# Mutating a minibinder against L,D-transpeptidase 1

The surface covered by this binder lies on L,D-transpeptidase 1, a cell-wall cross-linking enzyme of Mycobacterium tuberculosis. It is built largely from strands, bordered by a helical segment and loops, and it mixes hydrophobic and aromatic side chains with threonines and charged residues.

Target sequence: AVPPLQPIPGVASVSPANGAVVGVAHPVVVTFTTPVTDRRAVERSIRISTPHNTTGHFEWVASNVVRWVPHRYWPPHTRVSVGVQELTEGFETGDALIGVASISAHTFTVSRNGEVLRTMPASLGKPSRPTPIGSFHAMSKERTVVMDSRTIGIPLNSSDGYLLTAHYAVRVTWSGVYVHSAPWSVNSQGYANVSHGCINLSPDNAAWYFDAVTVGDPIEVVG

Starting binder, 64 residues long: MLSNLSEEELFAKYQEETSEFIEEVEEYLEENGLDLDDDEVFNEKHEDFIEEFIKKYGKFGKKR

Co-folded model of the target and the binder:
Amino acid sequence: AVPPLQPIPGVASVSPANGAVVGVAHPVVVTFTTPVTDRRAVERSIRISTPHNTTGHFEWVASNVVRWVPHRYWPPHTRVSVGVQELTEGFETGDALIGVASISAHTFTVSRNGEVLRTMPASLGKPSRPTPIGSFHAMSKERTVVMDSRTIGIPLNSSDGYLLTAHYAVRVTWSGVYVHSAPWSVNSQGYANVSHGCINLSPDNAAWYFDAVTVGDPIEVVG
Amino acid sequence: MLSNLSEEELFAKYQEETSEFIEEVEEYLEENGLDLDDDEVFNEKHEDFIEEFIKKYGKFGKKR
Repeated sequence: AVPPLQPIPGVASVSPANGAVVGVAHPVVVTFTTPVTDRRAVERSIRISTPHNTTGHFEWVASNVVRWVPHRYWPPHTRVSVGVQELTEGFETGDALIGVASISAHTFTVSRNGEVLRTMPASLGKPSRPTPIGSFHAMSKERTVVMDSRTIGIPLNSSDGYLLTAHYAVRVTWSGVYVHSAPWSVNSQGYANVSHGCINLSPDNAAWYFDAVTVGDPIEVVG
Repeated sequence: MLSNLSEEELFAKYQEETSEFIEEVEEYLEENGLDLDDDEVFNEKHEDFIEEFIKKYGKFGKKR
């Protein structure tokens, strides 16, 4: 076979999947079968089309994985077309379901298309392990997750060590910040930040949010 | 160390394998009529899982 001359690698996957309905903060993620050597060529080969010409930027997260992240959210209820080489896929956005976690107010407020549905007492990260401020999105939903401080280099016997099983968990960061049910901290929710970075909700509120949220929905953490 | 994974790549691998682990424990609990909220079973089995994960991929952390 003729060896390729400076090939752009084959596409292993594109996320969101063709036909998916996702939240308005979901990035487009393209995974290639082998490492990419010419990133600019790959970026030029990715075509993203919306009716309103949504702008965004590229982020490389591994040698073979690139994201396209909208500068502002996608518009709700919008079809997004993604072209990569010969592959064309499309996904749609759902409602703008936005969760806002306030460090100072000790709340997690969820709105849908501008209407507040619920303001929930929350307990965020304690001062030594603060919840990162920023714009995130629901990365995954896990009925159950085991959170182990050893995964971020903290021994279990440290004062900051933890090993916790959490339910109704919505992942906020790849490094392990979640919104989840935390019956152990209900007395702190609304009053004090006592977690190791996660956004602690009562069991009823966590279950409600878990049911309402779609992967890609915005999660904003504010001071 | 088995690989020279970045911290992000190591966390991604952990997420993939821990997801499979959680599903297996949940299936076991459900099939045997046990409480799906039994944190002790998850924590106990997780200790074995994390030991094997570390053997394969190395310890998390910023220093070697």

All structures and binding outcomes described here were computed, and none was measured in the laboratory. Each trial applied one or more mutations to the reference, meaning the best binder so far, and was judged against it. The first reference was the starting binder, which could not be placed reliably on the target.

## Trial 1: E7M

For the binder in complex with the target, E7M was predicted to reduce affinity slightly. It replaced a charged glutamate in the binder's first helix with a flexible, nonpolar methionine. Neither version had a reliable pose, so contacts could not explain the difference.

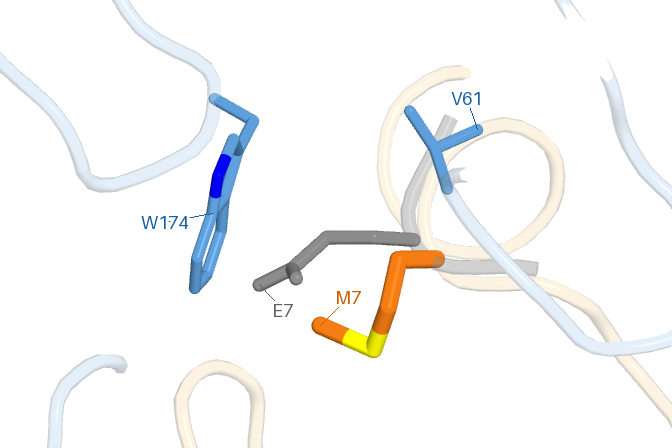
E7M near the target's Val61 and Trp174, with the old binder laid onto the new pose; the old side chain is gray, the new one orange and target residues blue. The close-ups each come from a single predicted structure, whose polar contacts are dashed; the text goes by what most predictions agree on, which may be fewer bonds.

## Trial 2: I22L

The prediction placed I22L below the reference. Leucine kept the size and hydrophobicity of this first-helix residue but moved its branch point away from the backbone. The binder's placement remained uncertain.

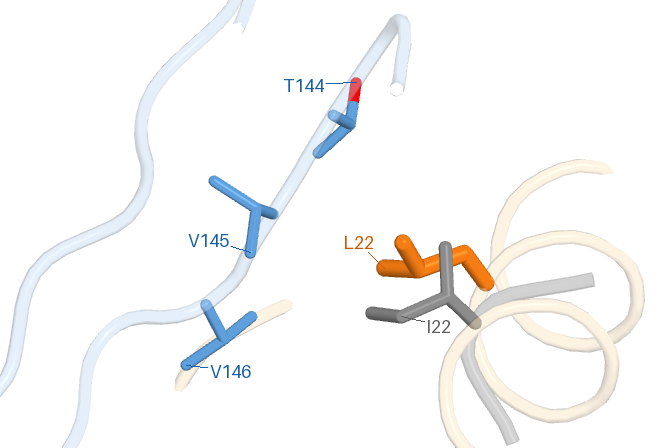
I22L beside the target's Thr144, Val145 and Val146.

## Trial 3: H46N

With H46N, binding was expected to suffer. A histidine ring in the second helix gave way to a smaller amide, and there was still no trustworthy interface to interpret.

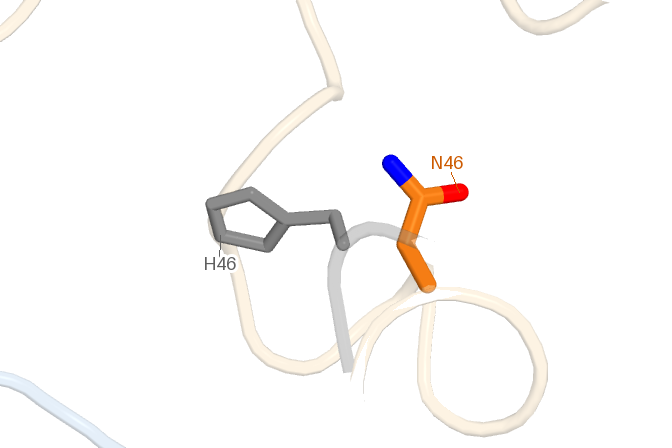
H46N, with the old binder laid onto the new pose and no target residue close enough to draw.

## Trial 4: I50K

The modelled effect of I50K was a looser hold on the target. It put a positive charge at a hydrophobic position in the second helix, and the pose stayed unresolved.

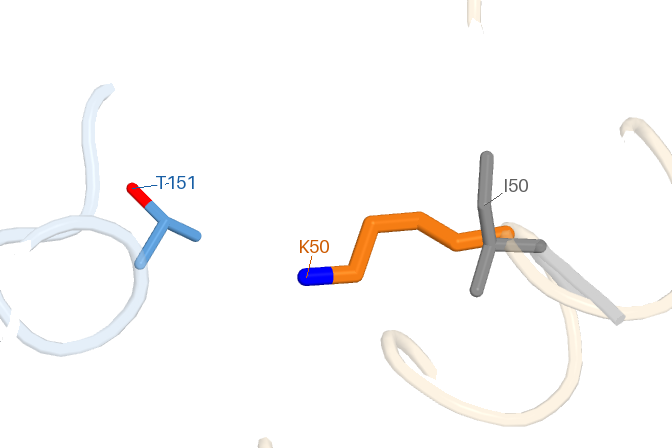
I50K near the target's Thr151, with the old binder superimposed on the new pose.

## Trial 5: E26H

E26H was computed to be an affinity-reducing mutation. It exchanged a negative charge in the first helix for a mostly neutral ring, again without a dependable pose to show why that mattered.

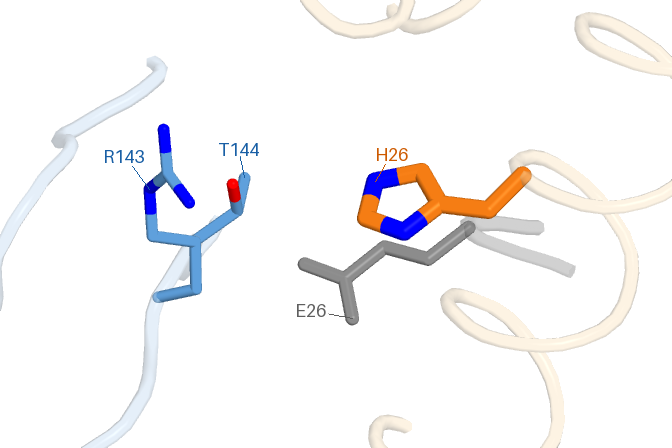
E26H beside the target's Arg143 and Thr144.

## Trial 6: E8A, Q15K and I50V

Together, E8A, Q15K and I50V ranked below the reference in predicted binding. The first helix became more positive and a hydrophobic side chain in the second became shorter, but no clear binding mode emerged.

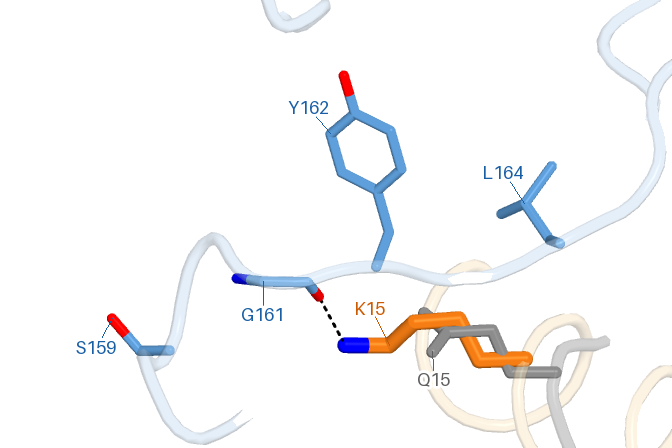
Q15K near the target's Ser159, Gly161, Tyr162 and Leu164, with the old binder laid onto the new pose.

## Trial 7: Q15R and D38P

Making Q15R and D38P was predicted to compromise binding. Arginine added a charge to the first helix, while proline removed one from a loop and restricted its backbone. The pose was still uncertain, and the starting binder remained the reference.

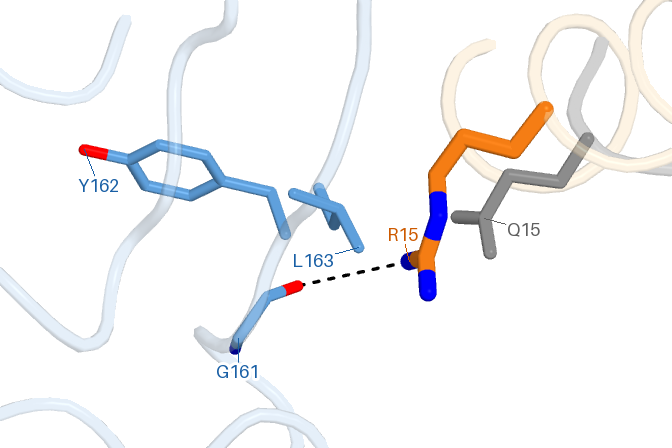
Q15R near the target's Gly161, Tyr162 and Leu163, with the old binder superimposed on the new pose.

## Trial 8: F11I and T18Q

F11I with T18Q gave a far tighter predicted hold, and the pair was carried forward. The binder now took a well-defined pose. In its first helix, Ile11 rested against the target's loop residue Trp174, and Gln18 formed a hydrogen bond to the backbone of the target's strand residue Val146.

Isoleucine may have fitted against the tryptophan ring better than the bulkier phenylalanine, and glutamine may have reached a backbone group too distant for threonine. Because the mutations came together, neither could be credited alone.

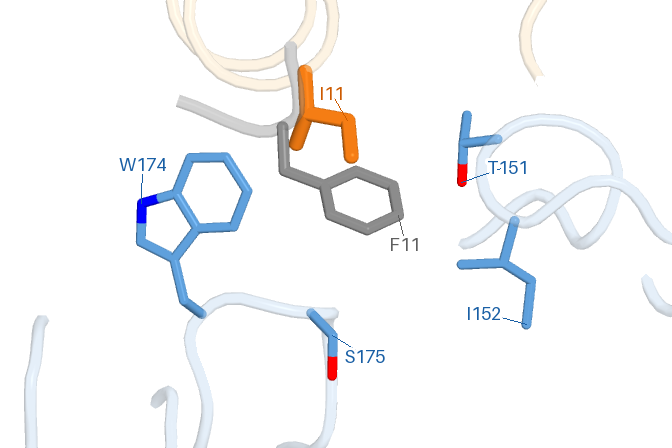
F11I among the target's Thr151, Ile152, Trp174 and Ser175.

## Trial 9: F42I, H46Y and I50L

The combination of F42I, H46Y and I50L enhanced computed affinity and became the reference. All three lay in the second helix. Like the histidine before it, Tyr46 lay against the target's Val146, Asp148 and Leu163 and hydrogen-bonded to Asp148. Ile42 kept contact with the target's Thr165 but lost Thr144. Leu50 only grazed the target's Asp148 and Arg150, whereas isoleucine had packed against Arg150. The binder's Asp37 also gained a hydrogen bond to the target's His167.

Tyrosine's larger ring and hydroxyl may have suited this partly hydrophobic, partly acidic patch, although its contribution was not isolated.

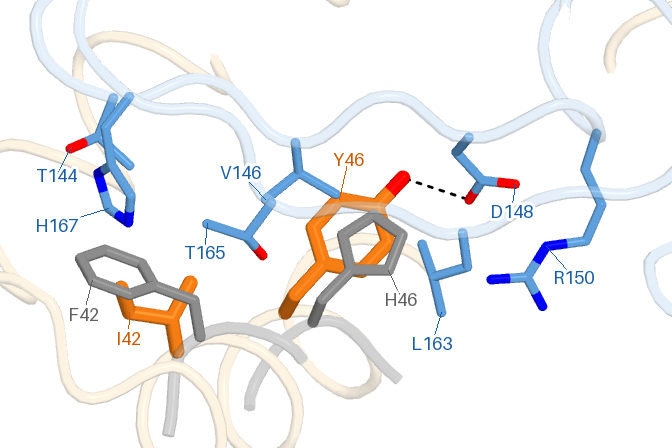
H46Y and F42I with the target's Thr144, Val146, Asp148, Arg150, Leu163, Thr165 and His167.

## Trial 10: Q15Y and I22Y

The prediction put Q15Y with I22Y far below the reference. The binder's Gln15 had hydrogen-bonded to the backbone of the target's Trp174; Tyr15 instead lay against the target's Val145, Ser175, Gly176 and Tyr178. Tyr22 kept the contact with the target's Thr144, added a hydrogen bond to it and reached Arg143.

The binder's Ile11 and Ala12 also gained contacts, but its Asp37 and Ile42 lost theirs with the target's His167 and Thr165, respectively. Two bulky rings on the first helix may have disturbed how the rest of the binder sat. Added contacts were no guarantee of a better design.

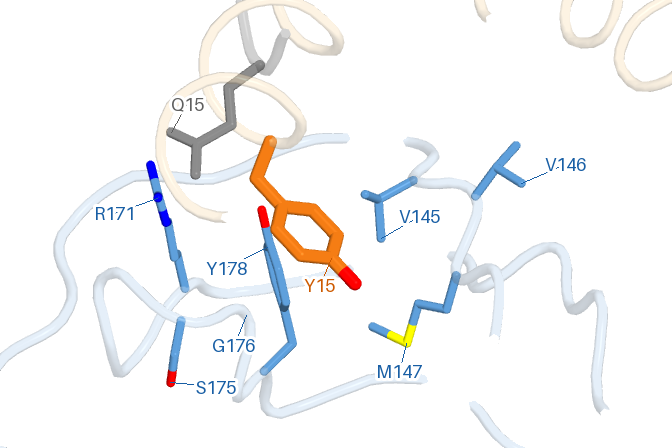
Q15Y among target residues including Val145, Ser175, Gly176 and Tyr178.

## Trial 11: N4D

N4D was expected to leave binding about the same and was not kept. Neither asparagine nor aspartate at this binder loop position made lasting contact with the target, which probably explained why the extra charge mattered little.

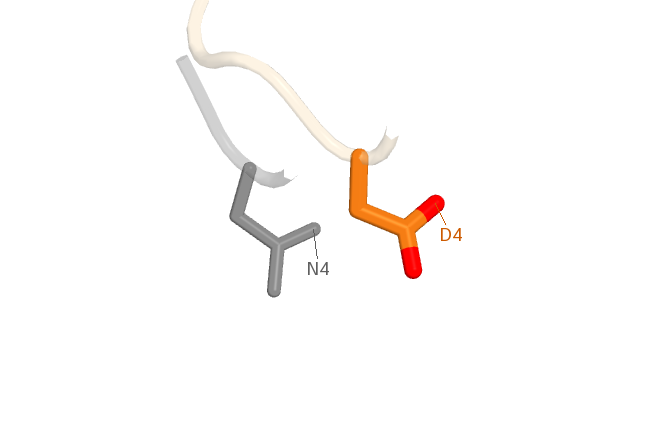
N4D, with no target residue close enough to draw.

## Trial 12: Q18F, E24A and D39N

With Q18F, E24A and D39N, the modelled hold was far looser. Phe18 touched the target's Val145 and Val146, but its ring could not replace glutamine's hydrogen bond to the Val146 backbone. Binder position 24 had no steady contact in either form, and Asn39 preserved aspartate's packing against the target's Thr165 and hydrogen bond to His167.

New packing by the binder's Leu36 and Leu50 against the target's Arg143 and Arg150 did not compensate. The lost backbone bond was the likeliest cause, though removing two negative charges could also have contributed.

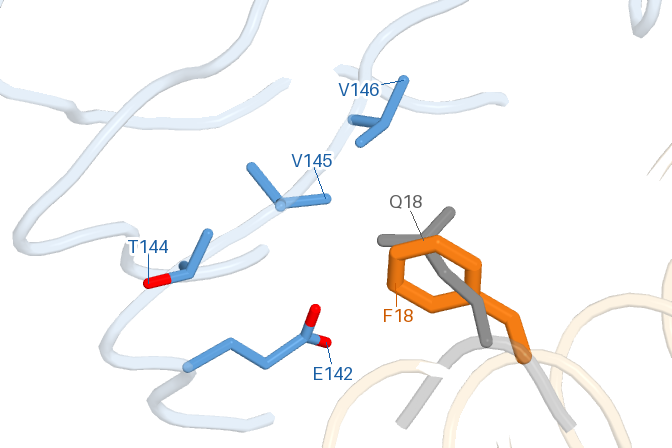
Q18F beside the target's Glu142, Thr144, Val145 and Val146.

## Trial 13: E26T

E26T was roughly neutral for predicted affinity, so the reference stood. The binder's Glu26 had hydrogen-bonded to the target's Thr144, whereas the shorter threonine made no steady contact. Either that bond was worth little, or new packing between the binder's Ile11 and the target's Thr151 offset its loss.

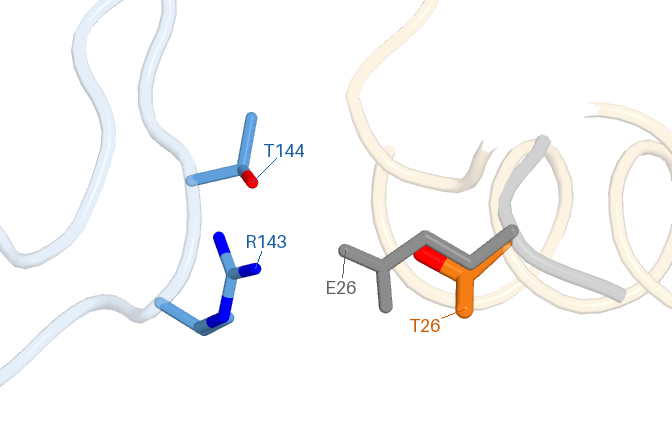
E26T near the target's Arg143 and Thr144.

## Trial 14: K45V

K45V ranked above the reference in computed binding and was carried forward. Neither side chain at this second-helix position steadily touched the target, and the binder's Asp37 and Ile42 lost their respective contacts with the target's His167 and Thr165. The contacts therefore did not explain the gain. An effect on the binder's own packing or overall charge was possible.

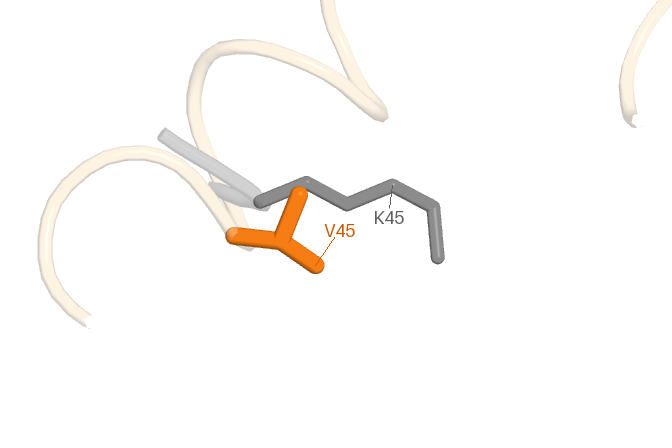
K45V, with no target residue near enough to show.

## Trial 15: I22L and Y46F

Making I22L and Y46F was predicted to compromise binding severely. Leu22 retained contact with the target's Thr144 and added Val145. Phe46, lacking tyrosine's hydroxyl, lost the hydrogen bond to the target's Asp148 and the packing against Asp148 and Leu163, keeping only Val146.

The pose shifted. The binder's Glu8 and Ile11 left the target's Trp174, and its Asp39 no longer packed against Thr165, while its Ile11 and Tyr14 picked up the target's Thr151 and Asp148, respectively. The hydroxyl may have helped hold the binder in register, but I22L had been unfavorable alone in the starting binder and could have shared the blame.

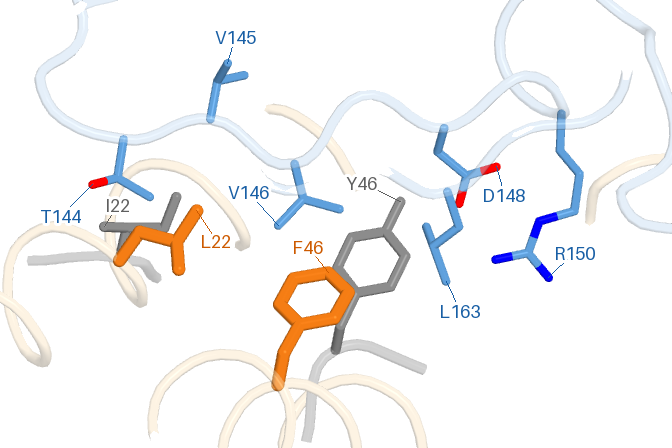
Y46F and I22L with the target's Thr144, Val145, Val146, Asp148, Arg150 and Leu163.

## Trial 16: I11F, S19K and L50F

I11F, S19K and L50F greatly loosened the predicted hold, and the binder could no longer be placed reliably. Its Ile11 had rested on the target's Trp174, while Ser19 had only brushed the target's Glu142, and Leu50 the target's Asp148 and Arg150. Phe11 had also been present in all the early, poorly placed binders, suggesting that it fitted badly here, although the other two enlarged side chains could not be ruled out.

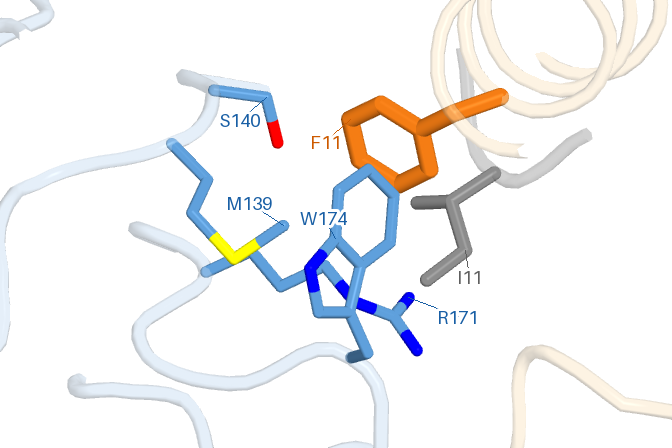
I11F near the target's Met139, Ser140, Arg171 and Trp174, with the old binder laid onto the new pose.

## Trial 17: Q15K and K62A

Q15K with K62A sharply reduced computed affinity and left the pose uncertain. In the reference, the binder's Gln15 hydrogen-bonded to the target's Tyr178, while its loop residue Lys62 had no steady contact. Replacing a neutral amide with a charge at the interface was the more plausible cause, but neither mutation was tested alone.

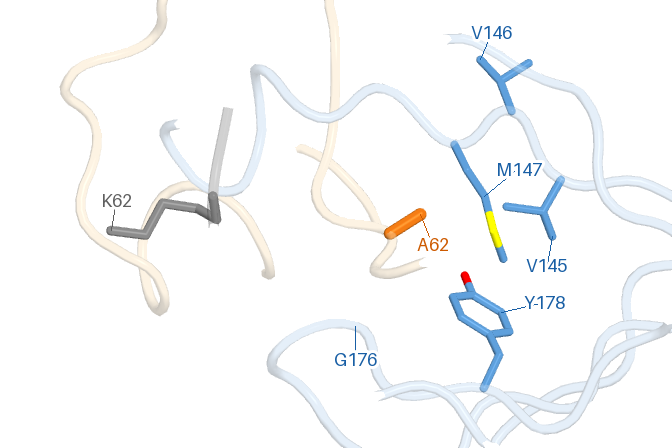
K62A with the target's Val145, Val146, Met147, Gly176 and Tyr178, and the old binder superimposed on the new pose.

## The resulting binder

The best design came from trial 14 and carried F11I, T18Q, F42I, K45V, H46Y and I50L. It was predicted to bind far better than the starting binder, with a well-defined interface.

Final sequence: MLSNLSEEELIAKYQEEQSEFIEEVEEYLEENGLDLDDDEVINEVYEDFLEEFIKKYGKFGKKR

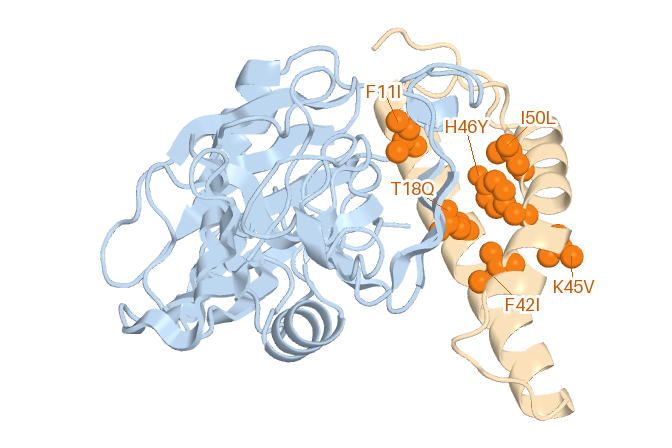
The whole final complex, with the target pale blue, the binder pale orange and side chains that differ from the start as orange spheres.

## What this target wants from a binder

On the binder's first helix, the predictions favored an aliphatic Ile11 against the target's Trp174, and neutral amides at Gln15 and Gln18 to hydrogen-bond with the target's Tyr178 and Val146 backbone. The branched Ile22 covered the target's Thr144. On the second helix, they favored Tyr46, which offered a ring to the target's Val146 and Leu163 and a hydrogen bond to Asp148. Valine was preferred to lysine at binder position 45, for reasons the contacts did not reveal.

Polar contacts surrounded this core, though their individual value was not established. The binder's Asp37 and Glu47 formed salt bridges with the target's Arg143 and Arg150, and its Asp39 and Asn43 hydrogen-bonded to the target's His167 and Thr165.

The predictions disfavored binders with phenylalanine at 11, 18 or 46, lysine, arginine or tyrosine at 15, or leucine or tyrosine at 22. Most of that evidence came from combined mutations, but overall it favored keeping well-placed hydrogen bonds and modest hydrophobic side chains over adding bulk to touch more of the target.